Target, a bacterial acetyltransferase (GNAT) domain-containing protein: MIEYRKIDVREKQELTELMNIIIAGLENKDFFLPFTAEEIDAMFDENNAVTYGAYNDGKLVATSQLYLGDEFVDEIKVALGIENVKAAEFGGVMVLKECRNKGIMKHFSSILVEEARKRGYDYIVACAHSENIPSNSAIMAIGAKLMKTGDLIGHCNRNMYLFNLKNAQKD
Binder, the starting nanobody: QVQLVESGGGLVQPGGSLRLSCAASRSDFKDFIAGWYRQAPGKERESVASHNKFGRKNYADSVKGRFTISRDNAKNTVYLQMNSLKPEDTAVYYCTTFDSKEKSYSWGQGTQVTVSS

Backbone model:
Amino acid sequence: MIEYRKIDVREKQELTELMNIIIAGLENKDFFLPFTAEEIDAMFDENNAVTYGAYNDGKLVATSQLYLGDEFVDEIKVALGIENVKAAEFGGVMVLKECRNKGIMKHFSSILVEEARKRGYDYIVACAHSENIPSNSAIMAIGAKLMKTGDLIGHCNRNMYLFNLKNAQKD
Amino acid sequence: QVQLVESGGGLVQPGGSLRLSCAASRSDFKDFIAGWYRQAPGKERESVASHNKFGRKNYADSVKGRFTISRDNAKNTVYLQMNSLKPEDTAVYYCTTFDSKEKSYSWGQGTQVTVSS
């Protein structure tokens, strides 16, 4: 049974180990750049990110983050012409290979969309290298729309996506 | 607004090295994304490298293992060490920064790098 909760700051080592396992298994290392220690610290700063984990029998098997506003989010907003709206970024998705196809990504997207709504965001943005099929598929699965493909500083050929939270509410 | 001044371009033989420098006019440079773009004749401008405020570095595939970006916040300067240069690296190289507070880019005027035998 997979349980979902915010990751505790004491679990930084487990998150780092998950990241290292994911990177070691990649065919194309360019699809996932390792986070720095400072970036991992920032995932636990409540002003920077909301970080969720998925746990199988108490073991961390996947993570995802909603980034609340940093220079990368702002660069995407400028690229999309929405610099003056409140947008968060869906990113940092890591899932152990043996735990894929268990609905983890769909569950993370549901959680993080609700986190963004509760915090008053109008949009979620996301980006992935245009050739990174798994990442692009995951972003589209949350209902995000491809808006632009282009370069960001140091990041070539990025598909940039937008999810409108005002139109996504369904009850 | 940030003034950016590039230096270090020039003519070099294939396999040679150059070091580009970009001096920024602002003391809050440490809070910006800094990086390099290049534009070859007849081609669109393309991203080369970045250095975020946390020290994360990223490179275009075509330059990985040959180019190294570095940053000296005390000098408000970003560098691009270019080794094992190839004719395909011939381009105008632009320093760029992104100011998240102002949500704006700043660009240098560019420095020419020519790799020719």

Every structure described here, and every gain, loss or draw reported for a mutant, is a computational estimate and not a laboratory measurement.

What happens if the parent sequence takes two substitutions at once, S50N in CDR2 and F98R in CDR3, counting residues straight along the chain?

Result: The pair is predicted to be strongly deleterious, so the parent sequence stays as it is. In the parent, the S50 side chain hydrogen-bonds to the backbone of the target's I153, while F98 lies against the target's D74, E75 and V78. In the mutant, N50 only grazes E75 and I153. R98 forms a salt bridge with the target's D70 but also sits near the target's K77, a like charge, and the whole binder shifts on the surface. A likely reason is that arginine gives up an aromatic, greasy contact for a charge with a mixed welcome, though the two substitutions can't be separated.

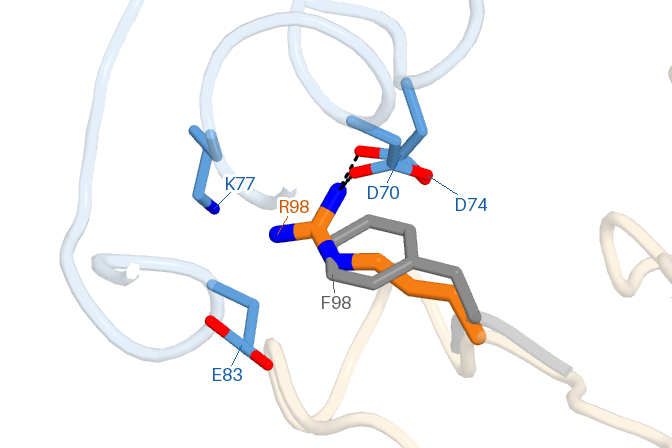
Close-up of F98R, with the old side chain in gray, the new one in orange and the target's D70, D74, K77 and E83 in blue. Only one of the repeated predictions is pictured each time, with dashes for its possible hydrogen bonds; some don't hold up in repeat predictions, and the text doesn't count them.

Can a smaller polar residue stand in for N52 in CDR2, through the substitution N52S?

Result: This mutant is predicted to be harmful, and the parent sequence is kept. N52 hydrogen-bonds to the target's E39; S52 loses that bond and makes only faint contact with the target's E71. Nearby, the binder's F54 no longer touches E39 and R56 no longer touches F35. Serine is shorter than asparagine, which probably leaves this spot underfilled.

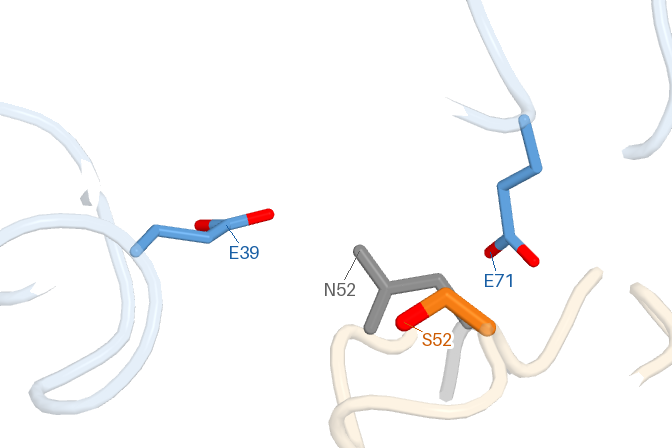
Close-up of N52S beside the target's E39 and E71.

Does G55, also in CDR2, tolerate a side chain, as in G55N?

Result: The substitution is predicted to be neutral, and the parent sequence does not change. G55 has only slight contact with the target's T36, and N55 adds little more than a light touch on E38. The neighbors trade contacts: the backbone of F54 gains a hydrogen bond to T36, while N52 loses its bond to E39 and N58 moves off L33. These gains and losses may roughly cancel.

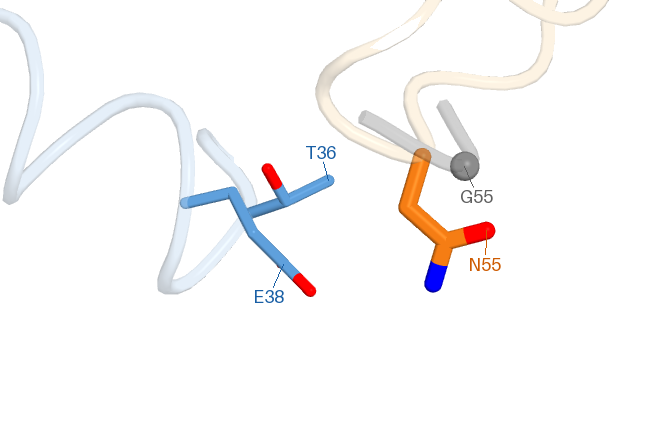
Close-up of G55N beside the target's T36 and E38.

What if N52 loses its side chain entirely while CDR3 gains a positive charge, in the double mutant N52G and S100K?

Result: Together these are predicted to be highly deleterious, and the parent sequence stands. G52 has no steady contact with the target, so the bond to E39 is gone. S100 originally touches the target's E71 and D74 and hydrogen-bonds to D74; K100 forms a salt bridge with D74 and reaches D70 and E71. Even so, the binder's K103 loses its contact with the target's E83. The new salt bridge evidently doesn't rescue the design, perhaps because lysine is much bulkier than serine, but the pair leaves the blame unassigned.

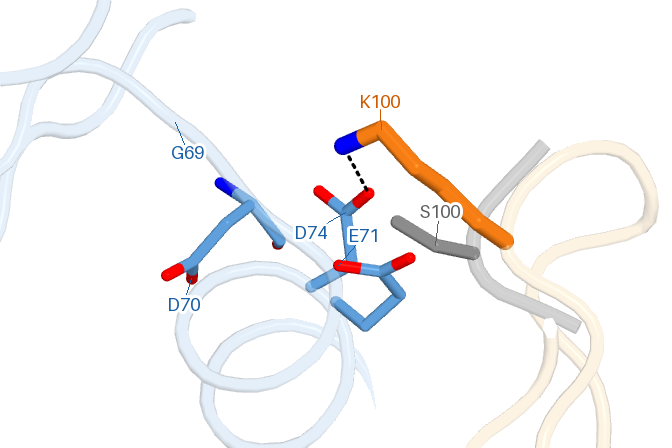
Close-up of S100K beside the target's G69, D70, E71 and D74.

How does the parent sequence respond to A34L in CDR1 combined with G55S in CDR2?

Result: This mutant is predicted to be harmful, and neither substitution is kept. The direct contacts hardly move. Position 34 brushes the target's I153 before and after, and S55 adds a light touch on E38 to the one on T36. The backbone of F54 gains a hydrogen bond to T36, while the binder's Y37 loses contact with D151. These small changes don't really explain the result, and the pair can't show which substitution matters more.

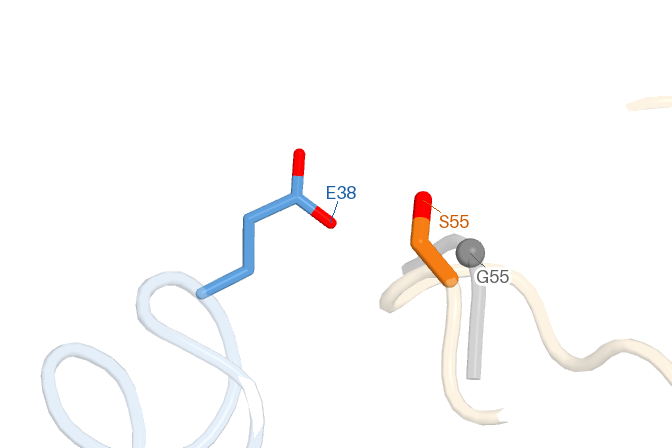
Close-up of G55S beside the target's E38.

R56 in CDR2 carries a positive charge. Can an uncharged polar residue replace it, in R56Q?

Result: No; the substitution is predicted to be deleterious, and R56 remains in the parent sequence. The R56 side chain forms a salt bridge with the target's E39, hydrogen-bonds to the backbone of L33 and P34, and lies against L33 and F35. Q56 keeps a hydrogen bond to E39 and touches T36, but the other contacts go. Glutamine is neutral, so it cannot restore the charge pairing with E39, which is the likeliest cost.

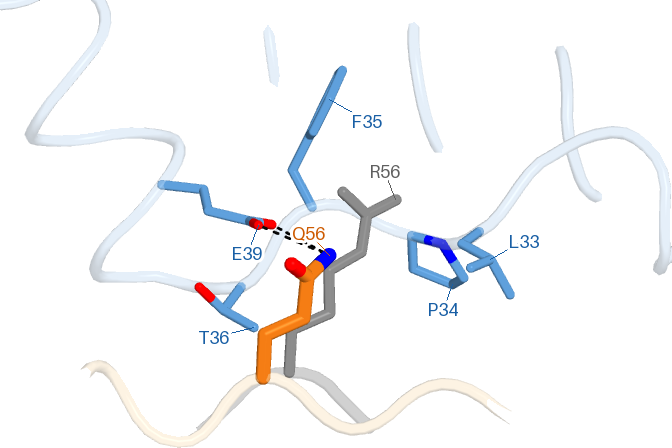
Close-up of R56Q beside the target's L33, P34, F35, T36 and E39.

What do two changes toward nonpolar residues do, with I33P in CDR1 and N52L in CDR2?

Result: The pair is predicted to be beneficial, and both substitutions are carried forward into the parent sequence. P33 keeps the contact with the target's I153 but gives up E71. L52 drops the hydrogen bond to E39 and rests on I153 and H155 instead. Around them, K53 gains a salt bridge with the target's D70 and the backbone of F54 bonds to T36, while Y37 and S47 lose contacts around D151. A plausible reason is that leucine, being greasy, suits I153, but the credit belongs to the pair.

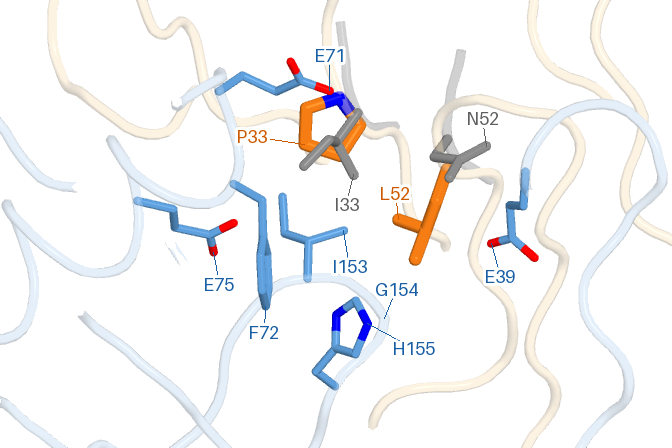
Close-up of I33P and N52L beside the target's E39, E71, F72, E75, I153, G154 and H155.

Would a larger ring at position 54 and a much smaller residue in CDR3 work, as in F54W with Y105S?

Result: This mutant is predicted to be severely harmful, and the parent sequence is retained. F54 touches the target's E38, E39, A42 and N48, and Y105 hydrogen-bonds to E75 while lying against E75 and I153. With both substitutions, the model no longer settles on a placement that can be trusted, so there are no new contacts to read. Serine lacks tyrosine's ring and bulk, which may be part of the trouble, but the tryptophan could contribute too.

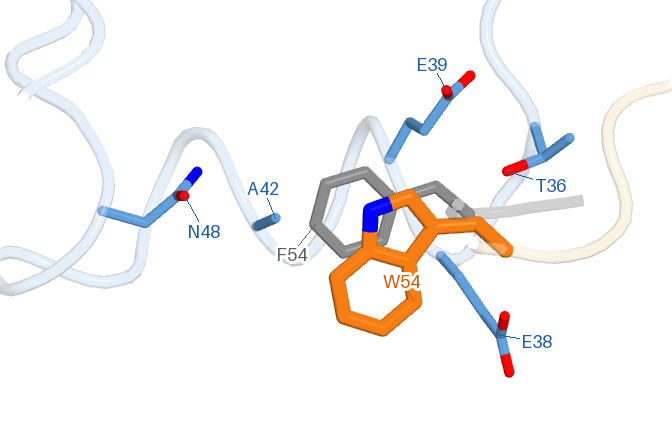
Close-up of F54W beside the target's T36, E38, E39, A42 and N48.

Can CDR2 swap one positive charge for another while CDR3 takes on an aromatic ring, in K53R plus S100Y?

Result: The combination is predicted to be very deleterious, and the parent sequence holds. On paper R53 looks busier than K53: it forms salt bridges with both D70 and E71 of the target and hydrogen-bonds to N48. Y100 keeps its contact with E71 but loses D74. Because the contacts at position 53 grow, they don't explain the drop. Tyrosine's size at position 100 is one possible cause, though the pair doesn't isolate it.

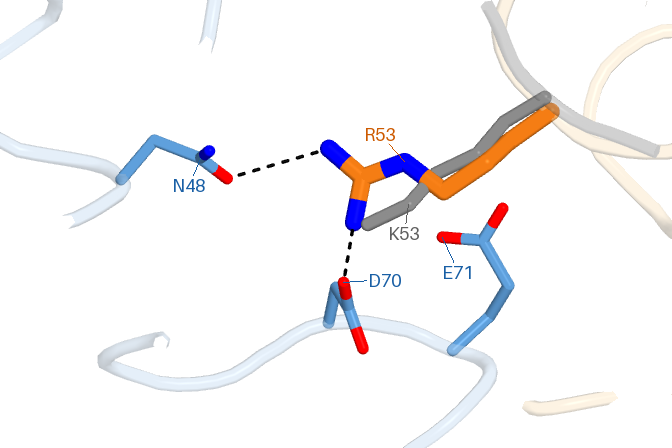
Close-up of K53R beside the target's N48, D70 and E71.

What if the charge at position 53 is reversed and the CDR3 tyrosine changes ring, in K53D with Y105H?

Result: Large harm is predicted, and neither substitution enters the parent sequence. K53 starts out in a salt bridge with the target's D70, and Y105 contacts E75 and I153. The mutant gives no dependable placement on the target, so its contacts can't be described. Putting an acid where a lysine had faced an acid probably turns attraction into repulsion. The histidine may also matter, and the two are not tested apart.

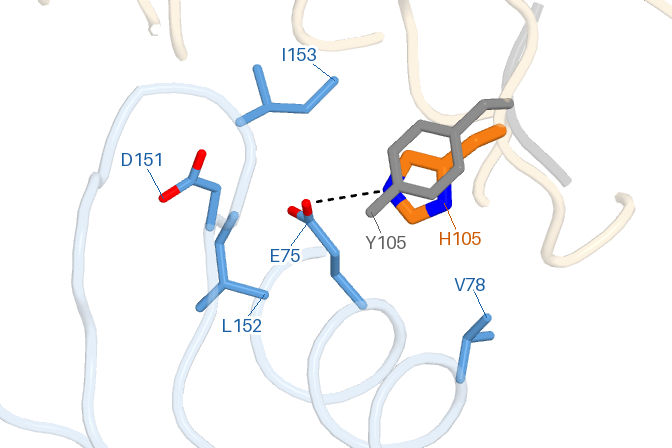
Close-up of Y105H beside the target's E75, V78, D151, L152 and I153.

Is there room for a large side chain in CDR1 at position 35, through G35Y?

Result: Apparently not: the substitution is predicted to be extremely harmful, and G35 stays in the parent sequence. G35 only grazes the target's I153, so little direct contact is at stake. Yet with Y35 the model finds no reliable way to dock the binder. Tyrosine is far larger than glycine, so crowding is the likely reason.

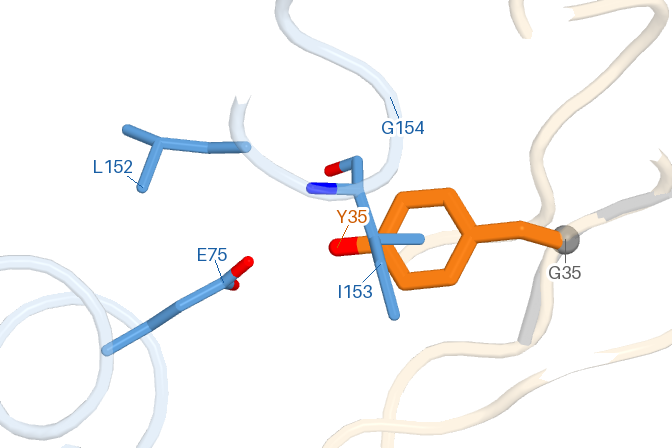
Close-up of G35Y, laid onto the parent's placement, beside the target's E75, L152, I153 and G154.

What does a bulky aromatic residue do early in CDR3, in T97Y?

Result: It is predicted to be markedly deleterious, and the parent sequence is unchanged. The local picture is quiet, since both T97 and Y97 make only marginal contact with the target's I153. Elsewhere, R56 gains contact with L33 and K103 with D74, while K53 sits less closely against D70. Nothing in these contacts accounts for so large a loss.

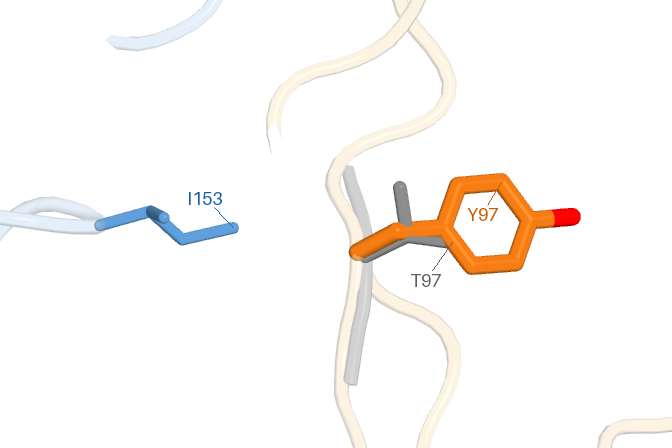
Close-up of T97Y beside the target's I153.

Does position 54 need its aromatic ring, or will a smaller greasy residue do, as in F54L?

Result: The substitution is predicted to be helpful, and L54 joins the parent sequence. F54 touches the target's E38, E39, A42 and N48; L54 keeps only E38 and E39, along with the backbone hydrogen bond to T36. Its neighbors rearrange. K53 leaves D70 for E71, R56 gains F35 and N58 gains L33, while L52 moves off I153. Leucine is smaller than phenylalanine but still nonpolar, and that may let the surrounding loop sit better.

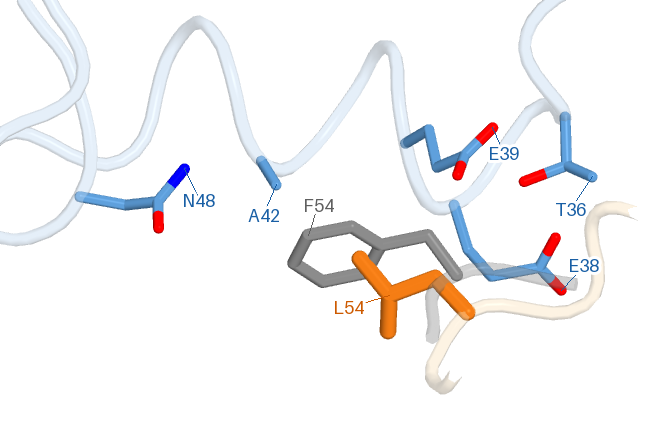
Close-up of F54L beside the target's T36, E38, E39, A42 and N48.

Position 54 now holds leucine. What if it becomes polar, in L54N?

Result: This mutant is predicted to be strongly harmful, so the parent sequence keeps L54. N54 gains a hydrogen bond to the target's E39 but loses the backbone bond to T36 and the close contact with E38 and E39. The effect spreads: K53 comes away from E71, and R56 no longer lies against F35 or E39. Asparagine is polar and lacks leucine's greasy surface, and one hydrogen bond probably doesn't make up for that.

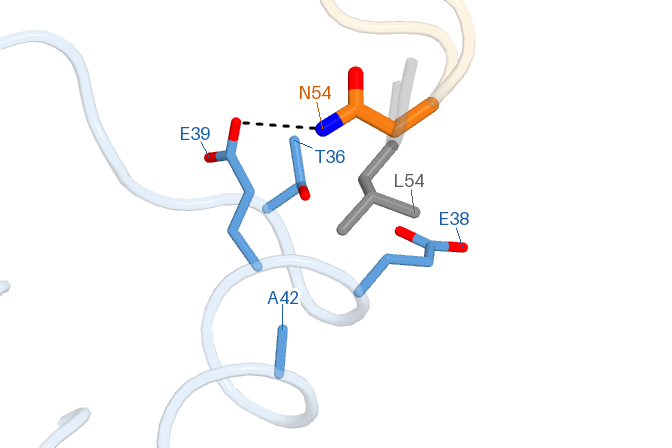
Close-up of L54N beside the target's T36, E38, E39 and A42.

In CDR3, can a ring and a positive charge both be given up, in F98L with K103N?

Result: The pair is predicted to be deeply deleterious, and neither is adopted. L98 touches the same target residues as F98 did: D74, E75 and V78. K103 had rested on D74 and V78, whereas N103 turns to E83 and hydrogen-bonds to it. S100 also loses contact with E71. Asparagine has no charge to offer the acidic D74, which may be part of the cost, but losing the aromatic ring could count as well.

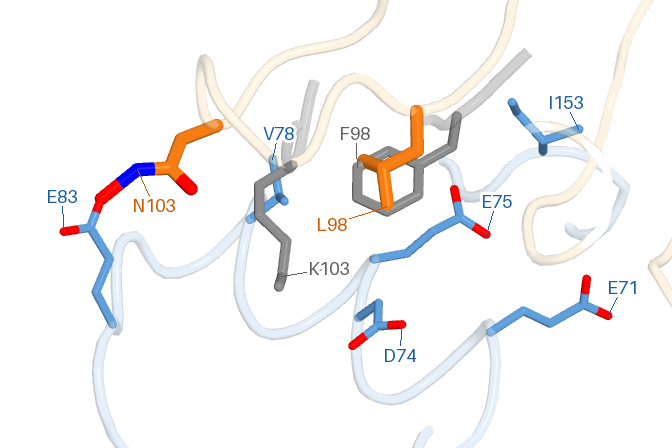
Close-up of F98L and K103N beside the target's E71, D74, E75, V78, E83 and I153.

What happens when K53R is tried again, this time paired with N58S in CDR2?

Result: This mutant is predicted to be beneficial, and both substitutions pass into the parent sequence. K53 merely touched the target's E71; R53 adds a salt bridge with it. S58 keeps its contact with L33 but loses the side-chain hydrogen bond that N58 made to the backbone of G154. The S50 side chain now makes a bond to that same backbone. The favorable charge pairing at E71 is a reasonable explanation, though the two substitutions share the credit.

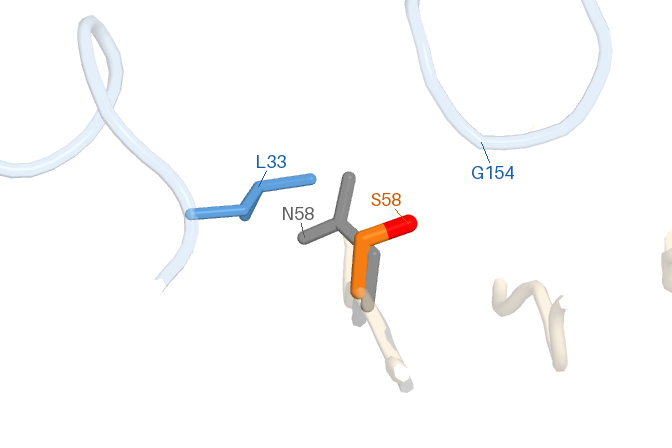
Close-up of N58S beside the target's L33 and G154.

Can G35Y fare differently alongside a nonpolar residue at position 53, in the pair G35Y and R53V?

Result: The mutant is predicted to be profoundly harmful, and the parent sequence is kept. Again the model offers no trustworthy placement. G35 makes only slight contact with I153, while R53 holds the salt bridge with E71, which an uncharged valine cannot form. G35Y alone was already very damaging in an earlier parent, so crowding there is a likely cause, and this pair says little about valine by itself.

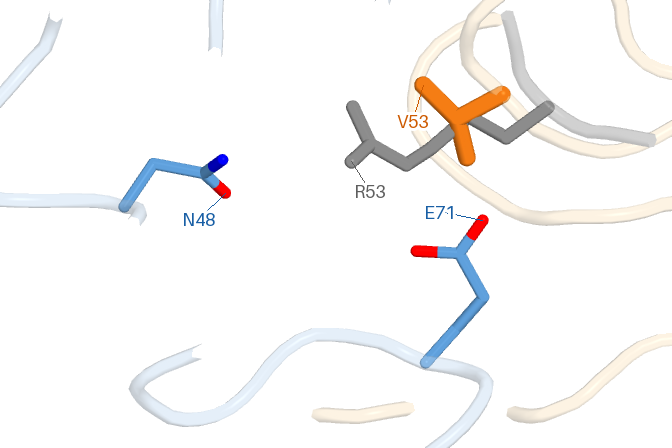
Close-up of R53V beside the target's N48 and E71.

Last, does the parent sequence accept proline at position 35 together with an acid in CDR3, in G35P plus S100E?

Result: It is predicted to be drastically deleterious, and the parent sequence survives unchanged. S100 touches the target's E71 and D74, both acidic. The mutant yields no placement firm enough to show what E100 does instead. A negative charge brought toward two others would be expected to repel, but the proline may be just as much to blame.

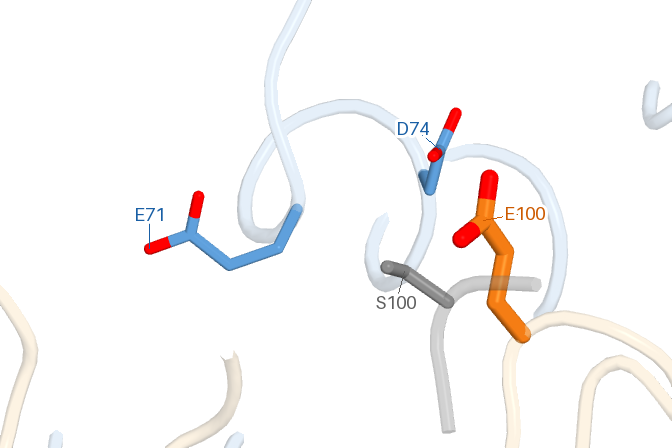
Close-up of S100E, laid onto the parent's placement, beside the target's E71 and D74.

The overall best is therefore the mutant that brought in K53R and N58S on top of I33P, N52L and F54L. It is predicted to be far better than the starting nanobody, with a confidently modelled interface.

Best design: QVQLVESGGGLVQPGGSLRLSCAASRSDFKDFPAGWYRQAPGKERESVASHLRLGRKSYADSVKGRFTISRDNAKNTVYLQMNSLKPEDTAVYYCTTFDSKEKSYSWGQGTQVTVSS

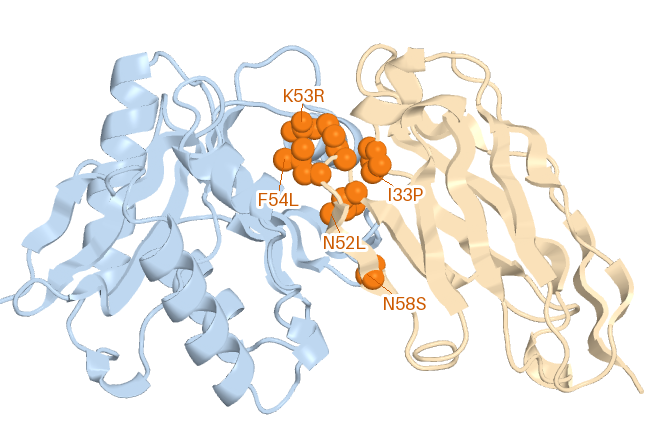
The whole complex, with the target in pale blue, the binder in pale orange and the side chains that differ from the start as orange spheres.

What does this target seem to want? The predictions favor a CDR2 that combines greasy contact with positive charge. Position 54 is the clearest case: leucine beats phenylalanine, and asparagine is much worse, so a mid-sized nonpolar side chain fits best beside E38 and E39. Position 56 wants arginine, which pairs with E39 and reaches L33 and F35. Position 53 appears to want a positive charge facing E71 or D70. Arginine succeeds there with N58S but fails alongside S100Y, so its partner matters. Leucine at 52 and proline at 33 are favored only as a pair, while serine at 52 is worse on its own.

In CDR3, the best design keeps F98 against D74, E75 and V78, Y105 on E75 and I153, and K103 paired with D74. Every replacement tried at these positions fares badly, but always in company, so the case for each is suggestive. The same goes for the small S100, where lysine, tyrosine and glutamate all appear in failing pairs.

As for what to avoid, the predictions speak against tyrosine at 35 or 97, where bulk gains no useful contact. Adding acids beside the target's cluster of D70, E71 and D74 also looks unwise, although both attempts came with a second substitution. Position 55 is more forgiving, since asparagine there changes little. A new hydrogen bond or salt bridge is no guarantee either: several mutants gain one and are still predicted to be worse.